How can a small helical binder grip a surface where greasy side chains lie among arginines and acids? That is the problem posed by this site on a molybdopterin-binding protein from Pseudonocardiaceae: covering nonpolar groups pays, but stripping water from nearby charges can be costly.

The target sequence: MDPDAGVVLRVDQFLVTGAVRRPGTVVSTAELDRRARGPERVHYVTRACDRFDEVHGIPLHDLLSDIGLLLREGRKMDQLNLAVLARGQDGYQVTLSWGEVDVEFGACAALLATRYNNVPLPRPTLVLPRDTRGSRYVRLLSELRVVHVDADADAGVDVGVDSDAVSA

The starting minibinder, 67 residues long: GLSPEEQAQYERYLEQYIRYMREDYLEHALENEPDSEEEVYAFLEANIEEAREIGKEFFAELLRRNQ

Predicted complex (target, then binder):
């Protein structure tokens, strides 16, 4: 229990952090692979061609629900204030809203692929079967971080009092 | 240490894995609108050797776990 030593990950592990009930949870890709389902067919467009692939994986929803999201008391539907940051070991990062991941709301059907075209992976690939492009696929996933995103959390740095001037 | 069968499986796995990762890094580099072909190449070279080492380490781990 040395907080300054940091988490040392084996080649087949990745980290779940942030607003979860057990922050710093280390996840074994081999353990996820034993639970993986498939094949699931995926299709996306690249600059060069269409890709048609098959994956075996576990729903992102299932993993994060098993770990448990940390919700604030007194906040209605606080899970809708959550985002999931998915980061690969090369630093590439994408953002998902929890609302699009949660089977109760969205239908993005995000998967953590442990096998891609029958190739077992040391770390999962985040796959979004309903995306047109593959730019949100994150390979060699090293971290999933759950964060709260709401206006009250940003009040310390008031970057825009004129809300109609803020564009995404 | 590997038997001939294990050596063949290792070479096949590593070849498939590196092909998978190379396609990923190329797509990543192209999607980020590079300024030149040299930038694409530099990104690929910076990342592919680490991926190769991880693939080798992972295959060794798979063999140990199946014993």
């Amino acid at each position: 229990m040395d907080p300054d030593a940091g988490v040392v990950l084996r080649v087949d592990q990745f980290l779940v952090t942030g607003a979860v009930r057990r922050p710093g949870t280390v996840v074994s890709t081999a353990e996820l692979d034993r639970r993986a389902r498939g094949p699931e067919r995926v299709h996306y467009v690249t600059r060069a061609c269409d890709r048609f692939d098959e994956v075996h994986g576990i729903p992102l929803h299932d993993l994060l629900s098993d770990i448990g999201l940390l919700l604030r008391e007194g906040r209605k539907m606080d899970q809708l204030n959550l985002a999931v940051l998915a980061r690969g070991q090369d630093g590439y990062q994408v953002t998902l809203s929890w609302g699009e991941v949660d089977v109760e709301f969205g239908a993005c059907a995000a998967l953590l692929a442990t096998r891609y075209n029958n190739v077992p992976l040391p770390r999962p690939t985040l796959v979004l079967p309903r995306d047109t492009r593959g730019s949100r696929y994150v390979r060699l996933l090293s971290e999933l971080r759950v964060v709260h995103v709401d206006a009250d959390a940003d009040a310390g740095v008031d970057v825009g009092v004129d809300s109609d001037a803020v564009s995404a | 240490g590997l038997s001939p069968e294990e050596q063949a499986q290792y070479e096949r796995y590593l070849e498939q894995y590196i092909r998978y990762m190379r396609e990923d890094y190329l797509e990543h580099a192209l999607e980020n609108e590079p300024d030149s072909e040299e930038e694409v190449y530099a990104f690929l070279e910076a990342n592919i050797e680490e991926a190769r080492e991880i693939g080798k380490e992972f295959f060794a781990e798979l063999l140990r776990r199946n014993q």

Every structure and every change in binding here is computed, not measured. Each variant mutates the best binder so far, the incumbent, which stays in place unless the variant beats it.

Problem: Binder L30 hydrogen-bonds through its backbone to target R47, and binder E50 grazes target Q89. What does L30->D/E50->T do?

Solution: The pair is predicted to be harmful. No reliable binding arrangement emerges, so contacts cannot explain the loss.

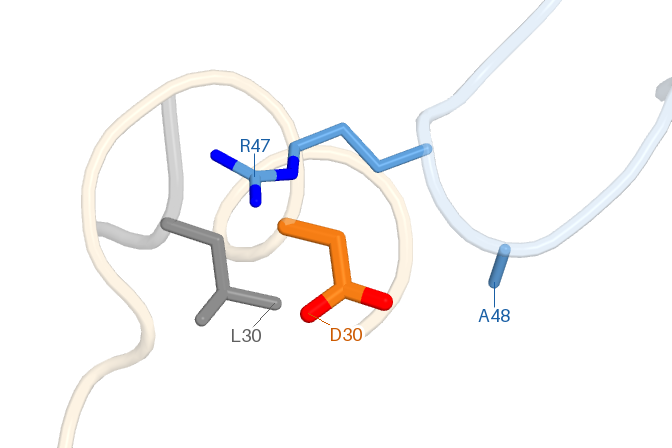
L30->D beside target R47 and A48, with the old side chain gray, the new one orange and target residues blue. These views use one predicted model apiece and draw its polar contacts as dashes; the text counts only contacts that most of the models share.

Problem: Take that same backbone partner of target R47, plus binder N47, which has no steady contact. How does L30->I/N47->Y fare?

Solution: It is predicted to be harmless. Isoleucine only brushes R47, and tyrosine finds no lasting partner.

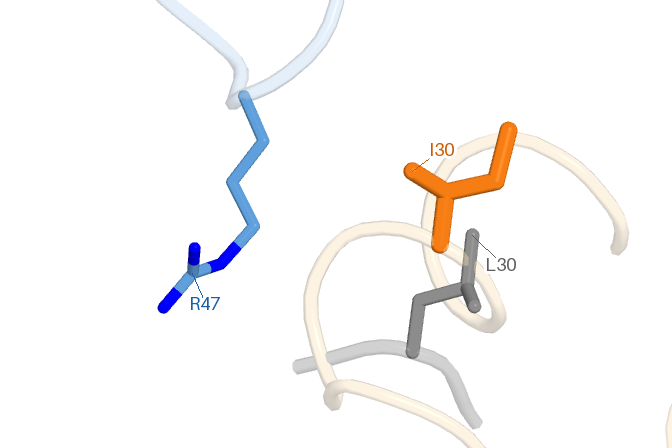
L30->I beside target R47.

Problem: On helix 1, binder Y20 lies against target Y116, L121 and R139 and hydrogen-bonds to T125, while binder M21 touches target L140. What about Y20->H/M21->W?

Solution: This variant is predicted to be harmful. The binder cannot be placed with confidence, leaving the cause open.

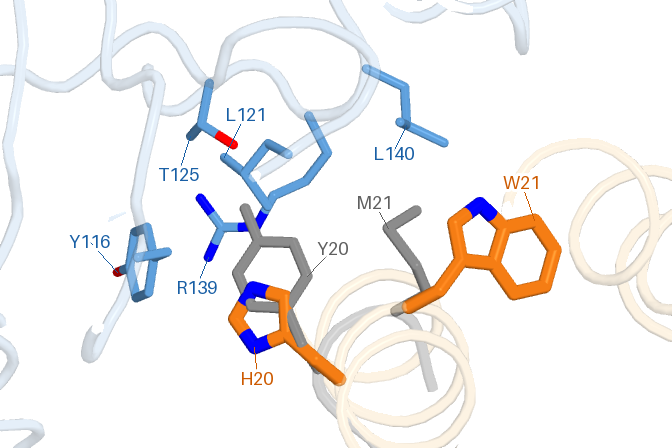
Y20->H/M21->W among target Y116, L121, T125, R139 and L140.

Problem: Binder R65, near the end of helix 2, forms a salt bridge with target D12. What follows from R65->L?

Solution: The mutation is predicted to be very helpful, and it gives a new incumbent. Leucine lightly touches target D12, A30 and R34. Such faint contacts suggest that the gain comes from removing a positive charge near R34.

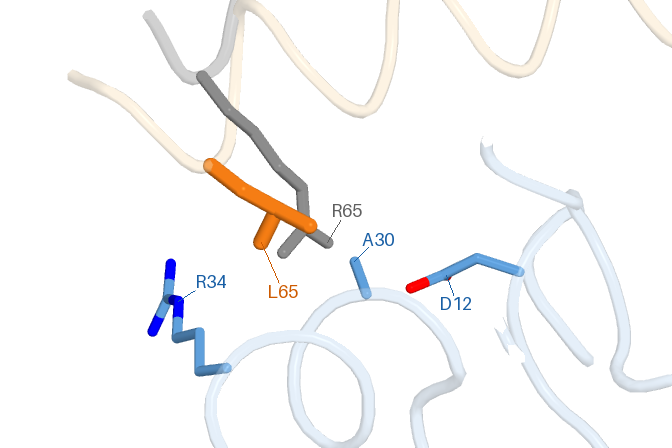
R65->L near target D12, A30 and R34.

Problem: Nearby, binder L62 grazes target A30, and binder R64 rests against the like-charged target R10. What does L62->M/R64->N bring?

Solution: It is predicted to be very harmful. Neither new residue keeps a steady contact, so lost packing may outweigh any relief from repulsion.

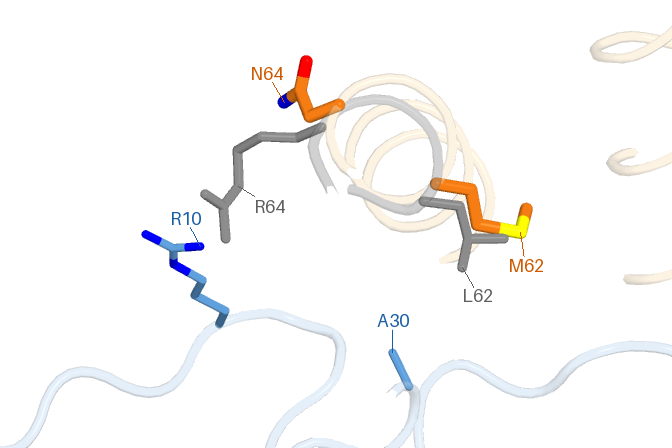
L62->M/R64->N near target R10 and A30.

Problem: Binder Y20 still meets target Y116, L121 and T125, and binder E57 touches target V11. Does Y20->L/E57->V change anything?

Solution: The exchange is predicted to be harmless. Leucine sits against target Y116 and V119, and valine keeps V11. Nonpolar packing may make up for the lost hydrogen bond to T125.

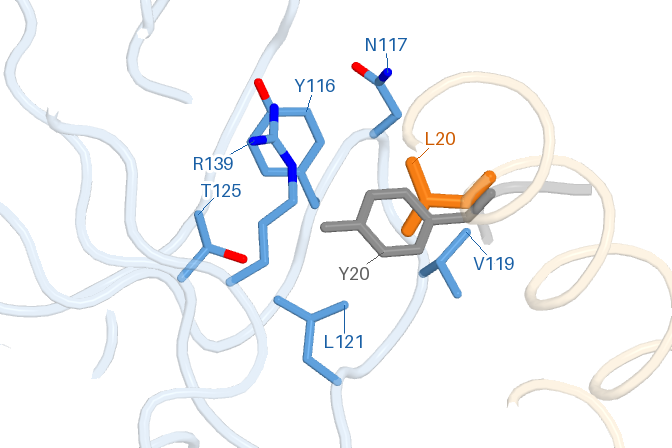
Y20->L among target Y116, V119, L121 and T125.

Problem: In the binder's loop, E33 forms a salt bridge with target R47. What happens with E33->H?

Solution: This is predicted to be harmless. The binder shifts, and histidine hydrogen-bonds to target D90 and touches Y92, apparently an even trade.

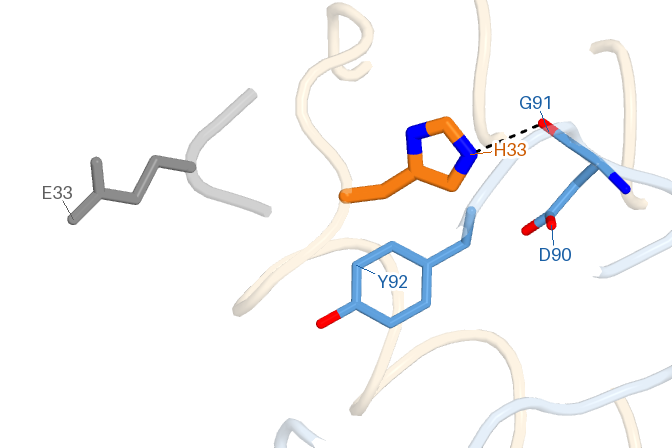
E33->H near target D90 and Y92, with the old binder overlaid on the new pose.

Problem: Binder Y13 touches target P120 and hydrogen-bonds to its backbone, while binder N47 lacks a steady partner. How does Y13->W/N47->V compare?

Solution: Predicted to be helpful, this variant becomes the incumbent. The binder shifts, tryptophan keeps both P120 interactions and reaches target P122, and valine meets target L140. Either mutation could help by burying more nonpolar surface.

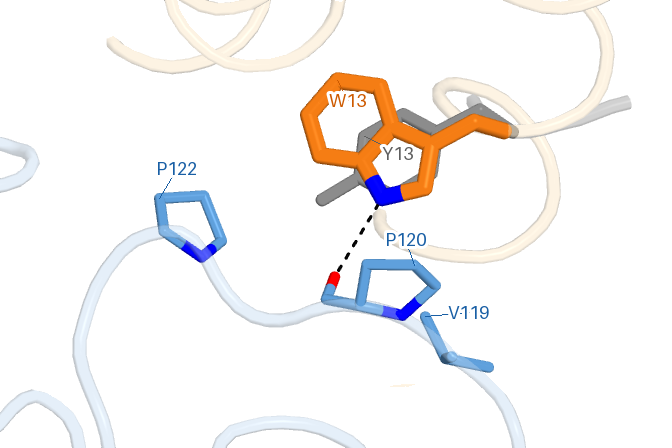
Y13->W beside target V119, P120 and P122.

Problem: Binder D24 forms salt bridges with target R51 and R139 but lies near the acid D53, and binder N66 grazes target D33 and R115. What of D24->V/N66->H?

Solution: Together they are predicted to be helpful, and both carry forward. Valine rests on target Y116, and histidine hydrogen-bonds to target D33. These contacts, with less repulsion from D53, may more than repay the lost salt bridges.

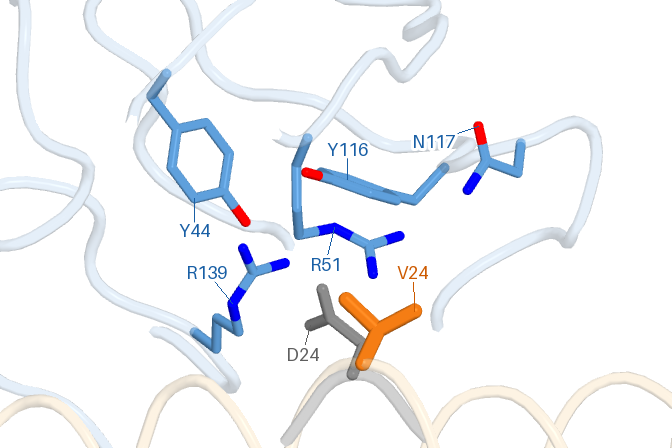
D24->V among target R51, Y116 and R139.

Problem: Binder Q16 touches target V119, and binder V47 touches target L140. Where does Q16->A/V47->N lead?

Solution: The combination is predicted to be very harmful. Alanine scarcely reaches V119, asparagine releases L140, and the binder shifts, costing its W13 the hydrogen bond to target P120. Losing a small anchor may unsettle distant contacts.

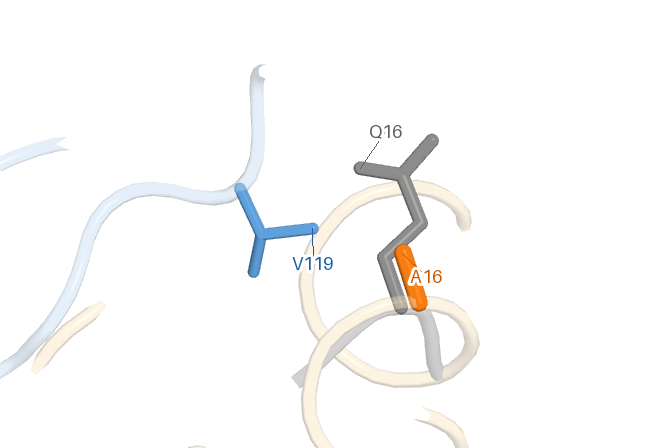
Q16->A beside target V119.

Problem: Binder I54 touches target V11, and binder L65 now lies against target A30, E31 and R34. What does I54->V/L65->E do?

Solution: It is predicted to be harmless. Valine keeps V11, while glutamate gains a salt bridge to R34 but sits near target E31. Attraction and repulsion may roughly cancel.

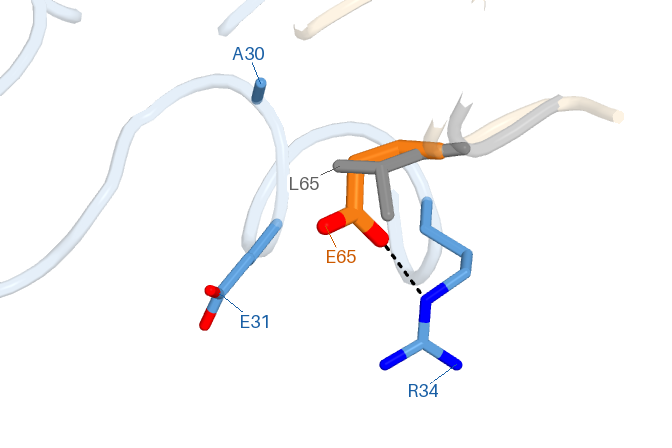
L65->E beside target A30, E31 and R34.

Problem: Binder F58 nestles among target D12, P120, L121 and P122, one turn from binder I54 on target V11. How does I54->L/F58->T fare?

Solution: This pair is predicted to be harmful. Leucine keeps V11, but threonine reaches only D12. It is probably too small to cover the proline-rich loop as the ring does.

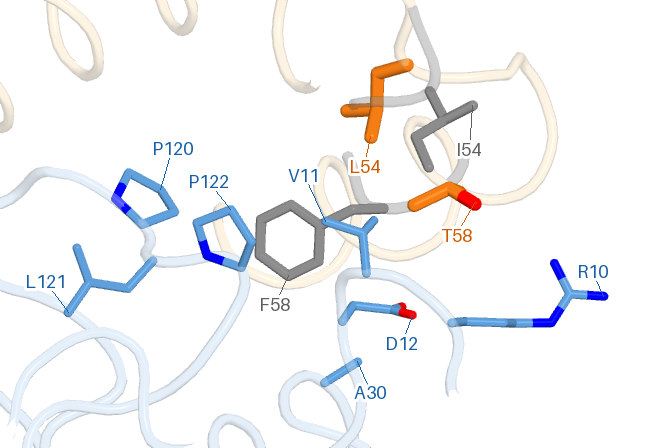
I54->L/F58->T among target V11, D12, P120, L121 and P122.

Problem: Besides its packing, binder Y20 now hydrogen-bonds to target T125 and R139. Binder Y25 bonds to target D90 and touches R139 and L140. What about Y20->Q/Y25->M?

Solution: Replacing both is predicted to be very harmful. Glutamine bonds to the backbone of target Y116 and touches V119, while methionine merely brushes D90. Lost ring packing and hydrogen bonds are plausible causes, though neither position can be singled out.

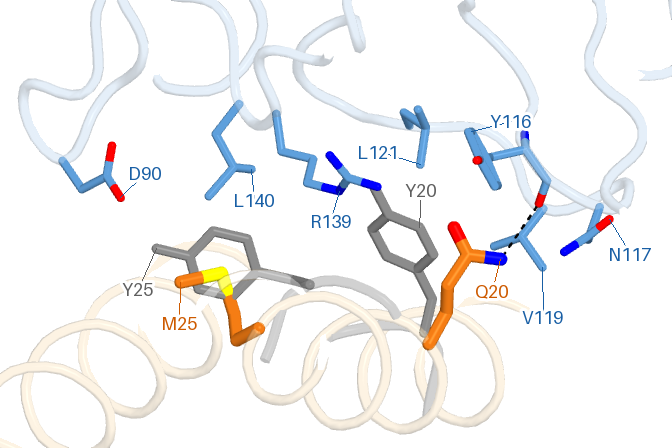
Y20->Q/Y25->M among target D90, Y116, V119, R139 and L140.

Problem: Binder H28 hydrogen-bonds to the backbone of target Y137, and binder N32 bonds to target S135 and touches Y92. What comes of H28->Y/N32->V?

Solution: The variant is predicted to be harmless. Tyrosine meets target Y92 and V138 and bonds to the R139 backbone, while valine still touches Y92 and S135. One hydrogen-bonding ring seems to stand in for another.

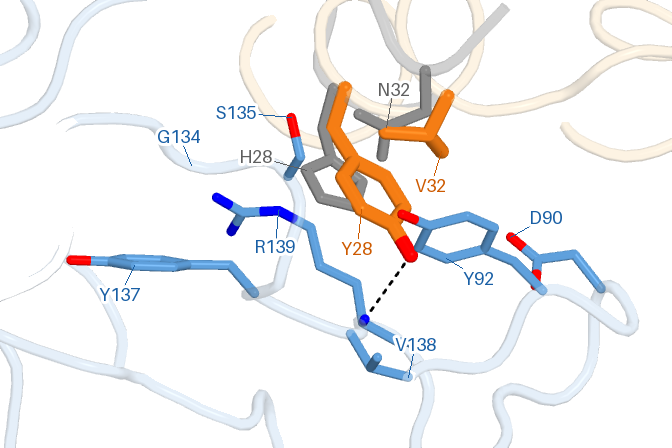
H28->Y/N32->V among target Y92, S135, Y137, V138 and R139.

Problem: Binder F43 covers target Q89, D90 and L140, and binder Q16 touches target V119. Does Q16->A/F43->K matter?

Solution: It too is predicted to be harmless. Alanine keeps V119, and lysine hydrogen-bonds to the D90 backbone, perhaps offsetting the lost ring.

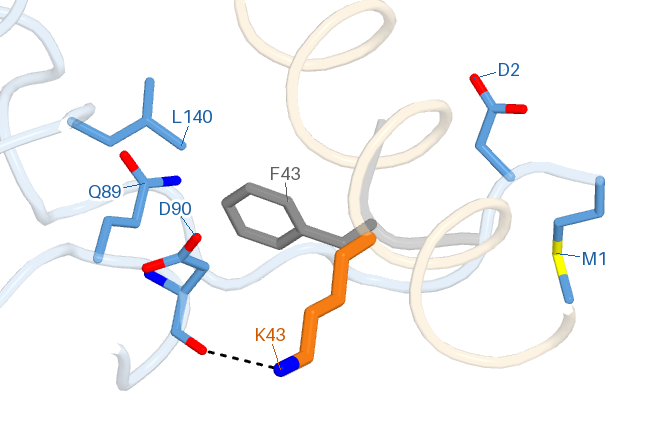
F43->K near target Q89, D90 and L140.

Problem: Binder H28 lies against target Y137 and R139, and binder I54 against target V11. What happens with H28->R/I54->V?

Solution: This is predicted to be very harmful. Valine keeps V11, but arginine leaves Y137 for target Y92 and a salt bridge with D90, and binder Y25 loses its bond to that acid. Since I54->V is tolerated in another pairing, the arginine is the likelier cause.

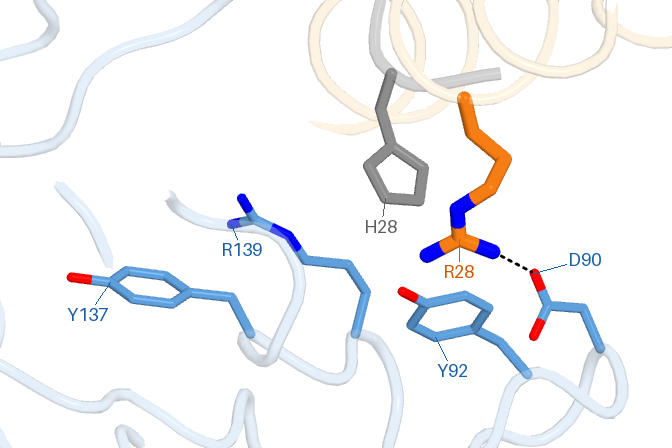
H28->R among target D90, Y92, Y137 and R139, with the old binder overlaid on the new pose.

Problem: Binder E31 touches target T46 and R47 and pairs with R133, while binder F58 spans target D12 and P120 to P122. How does E31->D/F58->M compare?

Solution: The pair is predicted to be harmful. Aspartate keeps R133 and adds a salt bridge to R47, while methionine touches only target V11 and P122. Poorer coverage of the loop again seems a likely reason.

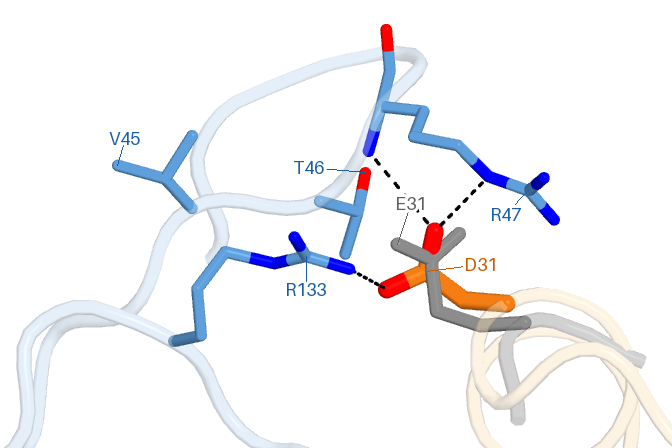
E31->D beside target T46, R47 and R133.

Problem: Binder Q16 rests on target V119. What does Q16->A do alone?

Solution: It is predicted to be harmless, and alanine still touches V119. This points to V47->N, and its lost contact with target L140, as the likely source of harm in Q16->A/V47->N.

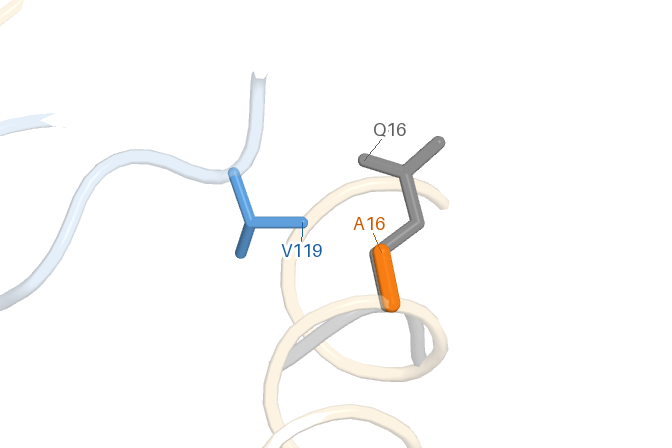
Q16->A beside target V119.

The best design overall carries Y13->W/D24->V/N47->V/R65->L/N66->H. Its interface is confidently modelled, and it is predicted to bind far better than the start.

Its sequence: GLSPEEQAQYERWLEQYIRYMREVYLEHALENEPDSEEEVYAFLEAVIEEAREIGKEFFAELLRLHQ

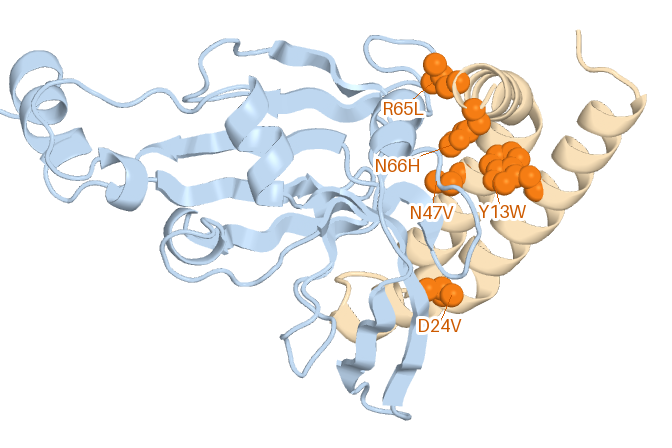
The final complex, with the target pale blue, the binder pale orange and side chains that differ from the start as orange spheres.

What, then, does this target want? The predictions favor aromatic rings, binder W13, Y17 and F58, over the target loop from P120 to P122. They favor small nonpolar side chains at binder positions 24 and 47, against target Y116 and L140, and a hydrogen-bonding histidine at binder position 66, although these gains come from paired mutations. Along helix 1, they favor tyrosine or leucine at 20, keeping tyrosine at 25, and a ring at 28 that can bond to the target backbone. On helix 2, binder L62 and R64 appear worth keeping, and position 65 accepts leucine or glutamate. Binder positions 16, 33 and 43 show some freedom.

The predictions argue against arginine at binder position 65 and, less directly, against arginine at 28, asparagine at 47 and removing the ring at 58. Charged as this surface is, a salt bridge alone is a poor guide to predicted binding.